Designing a nanobody against a GCN5 family acetyltransferase

The target is a GCN5 family acetyltransferase from Bacillota.

Target sequence: MILETPRLILRKISTGDYQGISRILQDAEVMYAWGHAFSDQEVTAWINENIMRYERDGYSYWAVIEKSSGQLIGVCGIIAESADNEDYVGIGYIFNKAFWHQGLAFESANACKSYALHTLKIPELTAQIIPENFSSRNLAEKLDMSVMKQFNRLYRGKLVPHILYGCSK

Starting nanobody, numbered sequentially along the chain: EVQLVESGGGLVQPGGSLRLSCTASGMIFSDNTMGWYRQAPGNQRELAATINSKGYSVYADSVKGRFTISRDKNTVYLQMNSLKPEDTAVYYCHLVLWEGGTPTEMYWGQGTQVTVSS

Computed backbone of the complex, before any changes:
């Protein structure tokens, strides 16, 4: 167990989470902001990448477990990342559609924010969000994050605009 | 478009060595992870080794001490020593581009066969 909130447990992802994570990452509606739903091999690679990052960084995406059911309902964590050729430490979350609009993403993300800034002593936490993802932008604002800049990413031959949000201790 | 070109596979006796290489071309973001996955017939593709753009590497337990991953910019190398028949697989180069804490793109090479048999 990494973190506990009133409704949630956040723990390290393991290869045993493949089925629960596949239900999330292979849903095209959930993965809209990522540009595609993942194939079987992409889910496996993503899980292994997170496990590697736990050894490298001490953090990455964690499995979000609903306490009442024991169900894996999302992933949320603190991720080493880059934007516009600069290095950042960011927050990320992806939730099963059935659990949207219940304050669960905020509950997990807020716990991750506090852990990053106060326990891990990370000086600045960021989030990278496409402009049309209004729910994620609203969540970043609820986390007391502010716009730092706007930039473009190249994704499969297209420039995709992004907003970099940030906060500090 | 990003492309991955692997080389260096082949047939080798148990206890032998091979060195794989993979070069990524195209638009490669500075925050990336390169590595090697392998797949034996009838099995799922599994991690062998990865290395990030800052040189941090991770190995599967089954290859620790025998395999060494390294990189020079967009080329990754896998030195495979003390090869065992269990290492027989197609080895796939893998690239993940990370932006905003999110994997924006994942790429696979075509694979190179490694066969370890007496």
């Amino acid at each position: 167990m990494i973190l506990e909130t009133p409704r949630l447990i956040l723990r390290k992802i393991s290869t045993g989470d493949y089925q629960g994570i596949s239900r999330i990452l292979q849903d095209a509606e959930v993965m809209y902001a990522w540009g595609h739903a993942f194939s079987d091999q992409e889910v496996t690679a993503w899980i292994n990448e997170n496990i590697m990052r736990y050894e490298r960084d001490g953090y990455s995406y964690w499995a979000v477990i609903e306490k009442s059911s024991g169900q894996l309902i999302g992933v949320c964590g603190i991720i080493a990342e880059s934007a516009d050729n600069e290095d950042y430490v960011g927050i990320g979350y992806i939730f099963n559609k059935a659990f949207w609009h219940q304050g669960l993403a905020f509950e997990s993300a807020n716990a991750c924010k506090s852990y990053a800034l106060h326990t891990l002593k990370i000086p600045e936490l960021t989030a990278q969000i496409i402009p049309e993802n209004f729910s994620s932008r609203n969540l970043a604002e609820k986390l007391d994050m502010s716009v730092m800049k706007q930039f473009n990413r190249l994704y499969r031959g297209k420039l995709v605009p992004h907003i970099l949000y940030g906060c500090s201790k | 478009e990003v492309q991955l070109v692997e080389s260096g596979g082949g047939l080798v006796q148990p206890g032998g060595s091979l060195r794989l290489s993979c070069t990524a071309s195209g638009m490669i973001f500075s925050d990336n992870t390169m590595g090697w996955y392998r797949q034996a017939p009838g099995n799922q593709r599994e991690l062998a080794a990865t290395i990030n753009s800052k040189g941090y590497s991770v190995y599967a337990d089954s290859v620790k001490g025998r395999f060494t991953i390294s990189r020079d910019k967009n080329t990754v190398y896998l030195q495979m020593n003390s090869l065992k028949p269990e290492d027989t697989a197609v080895y796939y180069c893998h690239l993940v581009l990370w932006e905003g804490g999110t994997p924006t793109e994942m790429y696979w090479g075509q694979g190179t066969q490694v066969t370890v048999s007496s």

All structures and outcomes here are computed rather than measured, so real binding may differ.

Problem: How does the V96T mutant stack up against the starting nanobody on predicted binding?

Solution: It comes out ahead and becomes the parent, the design that receives further mutations. The contacts do not explain why: neither residue at this CDR3 position steadily touches the target, and binder M27 and E105 each lose an interaction.

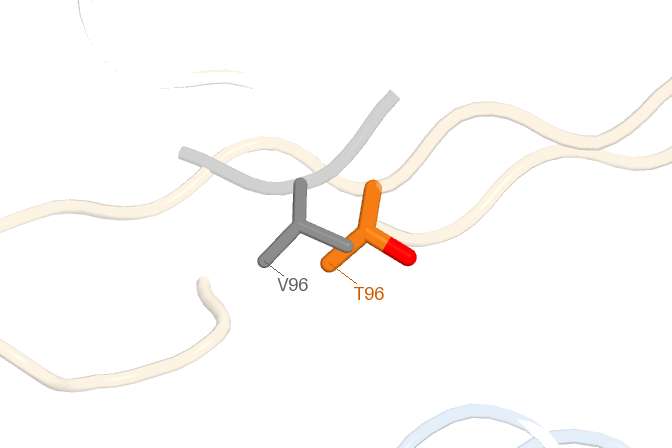
V96T, with the old side chain gray and the new one orange; target residues, blue in close-ups, are too distant to appear. These views use one predicted model apiece and draw its polar contacts as dashes; only those that persist from model to model count as bonds in the text.

Problem: Does W98L make the parent a better predicted binder?

Solution: No, a far worse one, so the parent stays. In CDR3, W98 lies against target W46 and E49 and hydrogen-bonds to E49. Leucine offers neither the broad ring nor its NH donor, a plausible cause, although the mutant cannot be placed reliably on the target.

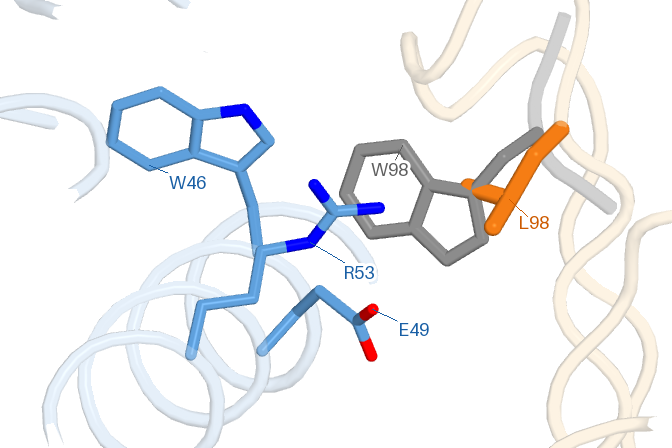
W98L with target W46, E49 and R53.

Problem: Assume T33I is introduced. Is binding predicted to drop?

Solution: Yes, and T33 stays. This CDR1 threonine hydrogen-bonds to target E49, which an isoleucine side chain cannot do. Losing the hydroxyl may be the cause, but the mutant's binding geometry is uncertain.

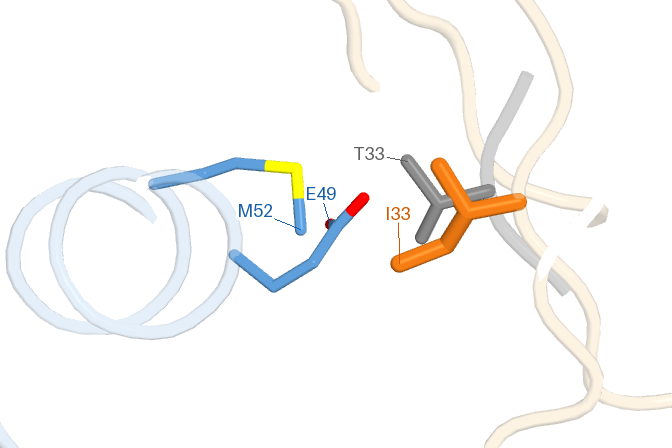
T33I with target E49 and M52.

Problem: How does V58L compare with the parent on predicted binding?

Solution: It is ahead and is carried forward. In CDR2, valine touches target M52, while the longer leucine also reaches N48, probably covering that helix better. Binder T50, K54 and Y56 also gain contacts with target M52, R56 and E55, respectively.

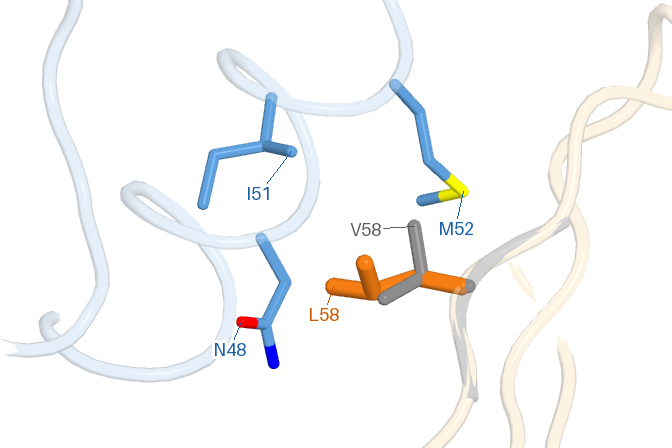
V58L with target N48, I51 and M52, the old binder overlaid on the new pose.

Problem: Is E99L+T104S expected to make a better binder?

Solution: No, it is about the same, and neither CDR3 mutation is kept. Binder L99 trades the salt bridge with target R153 for a backbone hydrogen bond and touches target Y155. Binder S104 gives up threonine's contact with Y155, while its backbone bonds to target R156. Gains and losses may cancel.

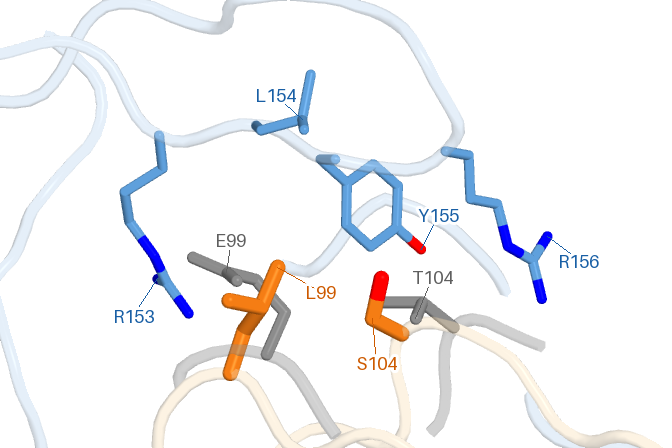
E99L+T104S with target R153, L154, Y155 and R156.

Problem: Suppose the parent receives E99D+E105Q. Is binding predicted to fall?

Solution: No, it is predicted to stay level, and the parent is retained. The shorter D99 is still acidic and preserves the salt bridge with target R153. Binder position 105 only grazes target R156 either way, so its charge probably matters little.

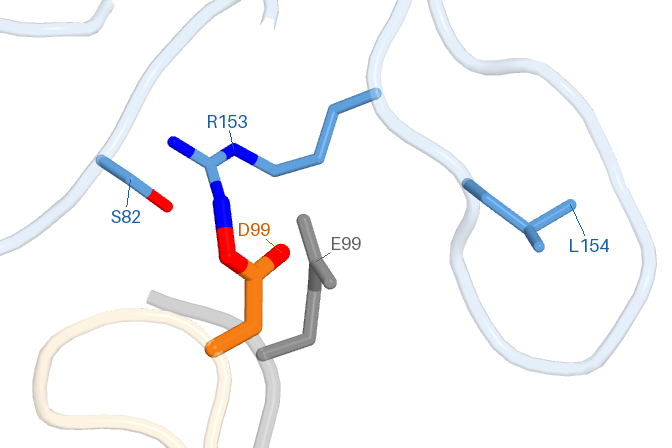
E99D with target S82, R153 and L154.

Problem: Where does F29Y+G100P+M106E stand against the parent on modelled binding?

Solution: Far behind, and it is discarded. In the parent, F29 rests on target L154, G100 skims target E81 and R153, and M106 meets target Q41 and E42. The mutant has no dependable modelled placement. Proline may strain CDR3, or glutamate may repel E42, but no single mutation can be blamed.

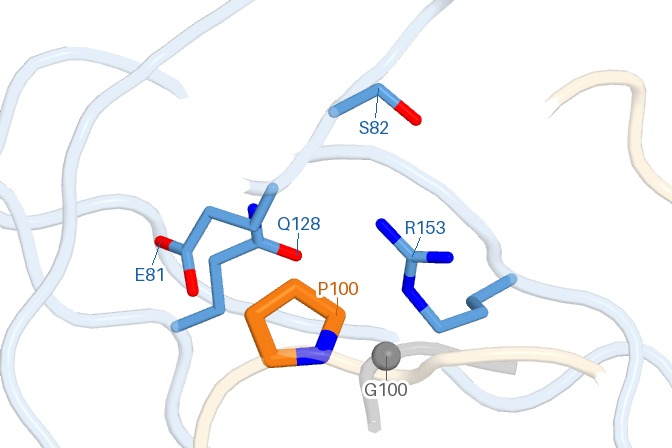
G100P with target E81, S82, Q128 and R153.

Problem: Does F29L improve predicted binding?

Solution: No, it makes little difference and is not kept. The smaller CDR1 side chain loses steady contact with target L154, and binder E99 loses its packing against target R153. The F29 ring therefore seems to contribute little.

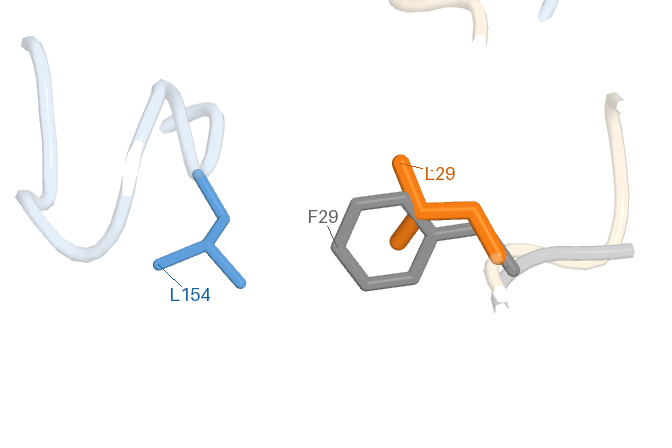
F29L with target L154.

Problem: Assume W98F is introduced. Is binding expected to weaken?

Solution: No, it is expected to hold roughly level, and W98 stays. Phenylalanine keeps the contacts with target A45 and E49 but loses W46. A smaller aromatic ring appears adequate in this parent.

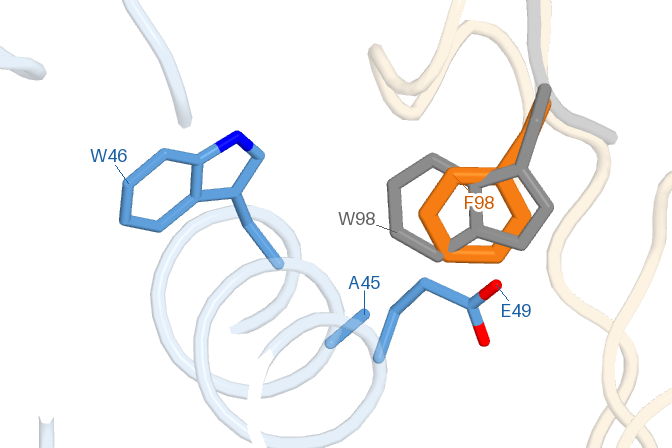
W98F with target A45, W46 and E49.

Problem: How does G101H+T102V stack up against the parent on predicted binding?

Solution: Far ahead, and it becomes the parent. Binder G101 offers only a backbone hydrogen bond to target W46. Histidine keeps it, adds hydrogen bonds to target W46 and R53, and nestles against R53, Y61 and I79. Binder V102 touches target W34 and F38 as threonine does.

A ring with polar nitrogens plausibly fills space that glycine leaves empty, while valine may better suit its aromatic neighbors. Their separate contributions are unknown.

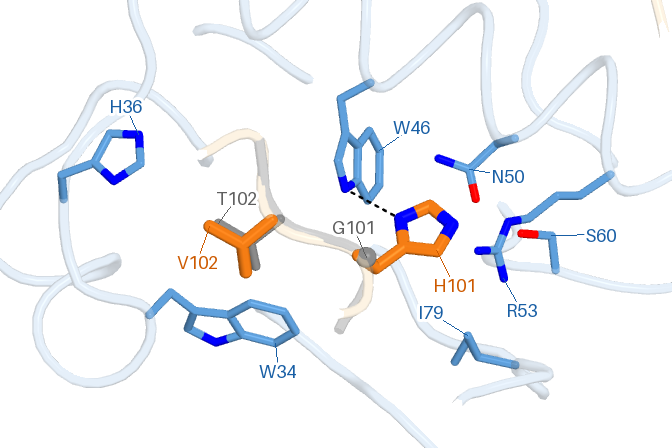
G101H+T102V with target W34, H36, W46, N50, R53, S60 and I79.

Problem: Does T104V make a better predicted binder?

Solution: No, an equivalent one, so T104 stays. Both residues lie against target Y155 and bond through their backbone to target R156. Valine has threonine's shape without its hydroxyl, suggesting that this group is dispensable.

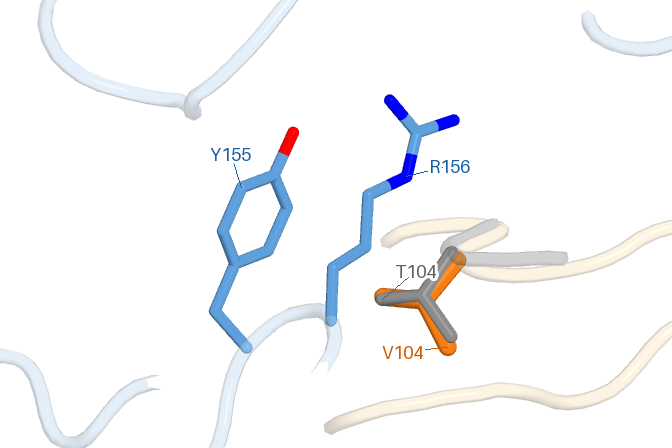
T104V with target Y155 and R156.

Problem: Suppose W98F is made in the parent that now carries H101 and V102. Is binding predicted to drop?

Solution: Yes, and W98 is retained. Phenylalanine again loses target W46, but this time binder T33 also loses its hydrogen bond to target E49. New contacts from binder T96 to target A45 and binder H101 to target N50 apparently do not compensate, nor does relief of the like-charge pairing between binder D31 and E49. A mutation tolerated in one parent can be costly in another.

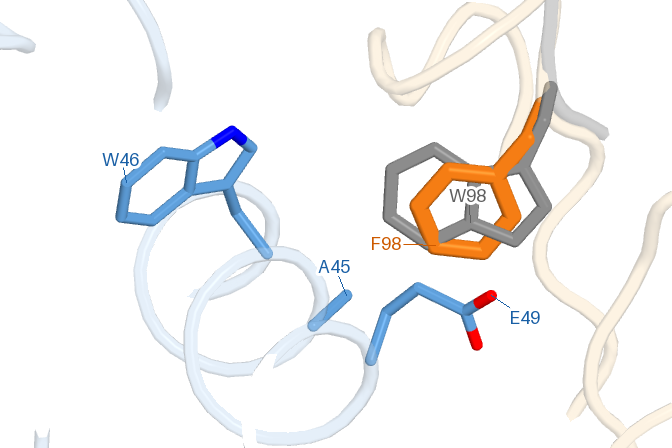
W98F with target A45, W46 and E49.

Problem: How does W98L compare with this parent on computed binding?

Solution: It falls far behind and is dropped. Of tryptophan's target partners A45, W46 and E49, leucine keeps only E49. Hydrogen bonds from binder T33 to E49 and from the binder H101 backbone to W46 disappear, although H101 gains one to target N50. The large ring seems both to cover the helix and to support neighboring interactions.

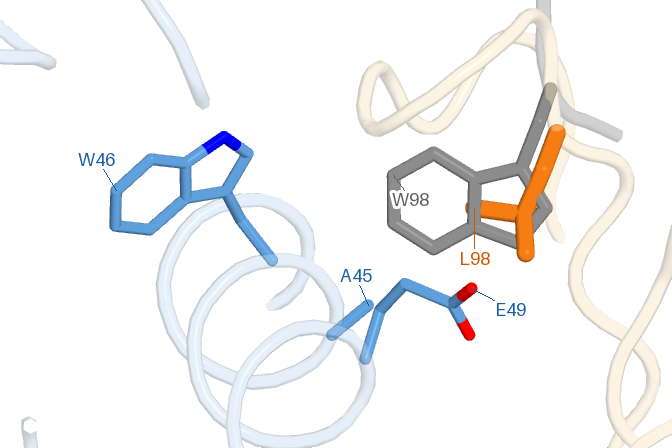
W98L with target A45, W46 and E49.

Problem: Is D31S+N52D+G100N predicted to make a better binder?

Solution: Yes, and all three are carried forward. D31S removes a CDR1 negative charge near target E49. N52D, in CDR2, keeps its contact with target M52 and adds a salt bridge to target R56. Where binder G100 only brushes the target, asparagine settles against target E81 and R153 and hydrogen-bonds to Q128 and the S82 backbone.

Elsewhere, binder Y37 and H101 gain hydrogen bonds to target N48 and N50, while some CDR2 contacts are lost. Better charge matching and added hydrogen bonds may both help, but no mutation is tested alone.

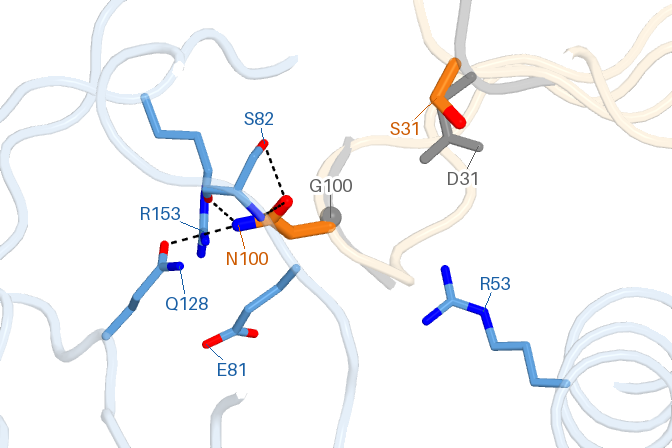
G100N+D31S with target R53, E81, S82, Q128 and R153.

Problem: Assume L58R+H101F+P103R is introduced. Is binding predicted to fall?

Solution: Yes, sharply, and the parent stays. Binder R58 loses leucine's contact with target N48. F101 occupies much the same site as histidine but lacks its hydrogen bonds to target W46, N50 and S60. R103 leaves proline's target partners H36, F38 and E42 for W34, R153, Y155 and the A33 backbone. The whole binder shifts. Lost hydrogen bonds and a less rigid CDR3 are plausible causes that cannot be separated here.

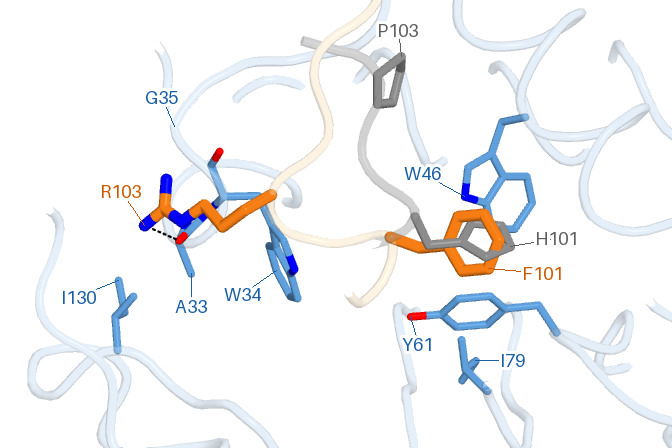
H101F+P103R with target A33, W34, G35, W46, Y61, I79 and I130.

Problem: Where does E99S+P103R+T104F stand against the parent on predicted binding?

Solution: Behind it, so it is not kept. Binder S99 replaces the salt bridge to target R153 with hydrogen bonds to R153 and the target S82 backbone. R103 again abandons proline's partners, meeting target A33 and Y155. F104 leaves target Y155 and R156 for W34, F38, A45 and W46. The binder shifts, and its H101 loses a hydrogen bond to W46. The bulkier residues may rearrange CDR3, though individual effects are unresolved.

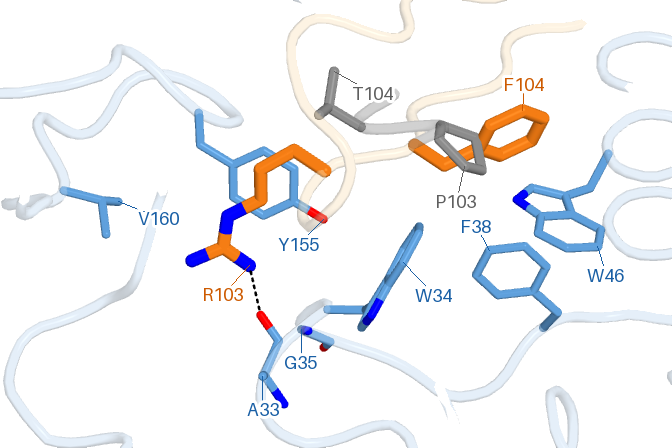
P103R+T104F with target A33, W34, F38, W46 and Y155, the old binder overlaid on the new pose.

The best design overall carries D31S+N52D+V58L+V96T+G100N+G101H+T102V. It is predicted to bind far better than the starting nanobody, with a confidently modelled interface.

Final sequence: EVQLVESGGGLVQPGGSLRLSCTASGMIFSSNTMGWYRQAPGNQRELAATIDSKGYSLYADSVKGRFTISRDKNTVYLQMNSLKPEDTAVYYCHLTLWENHVPTEMYWGQGTQVTVSS

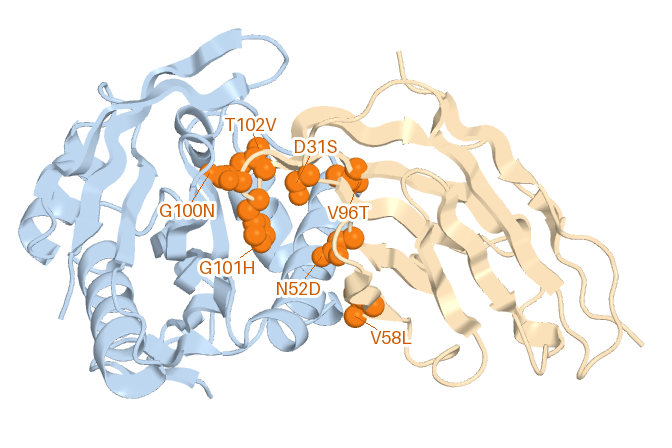
The final complex, with the target pale blue, the binder pale orange and side chains that differ from the start as orange spheres.

The predictions favor a binder anchored around target W46 and E49. That means tryptophan at binder position 98, a hydrogen-bonding threonine at 33, and histidine at 101 paired with valine at 102. Further along the target helix, they favor leucine at binder position 58. As a group, they also favor a neutral residue at binder 31, an acid at 52 facing target R56, and asparagine at 100 reaching target S82 and Q128. Threonine at binder 96 is preferred for no evident structural reason.

Binder positions 29, 99, 104 and 105 appear to tolerate modest changes. The predictions argue against shrinking W98, especially to leucine, and against replacing T33 with isoleucine. With less certainty about the individual culprits, they also disfavor combinations that replace P103 with arginine, remove the polar ring at 101, or pair proline at 100 with an acid at 106 near target E42.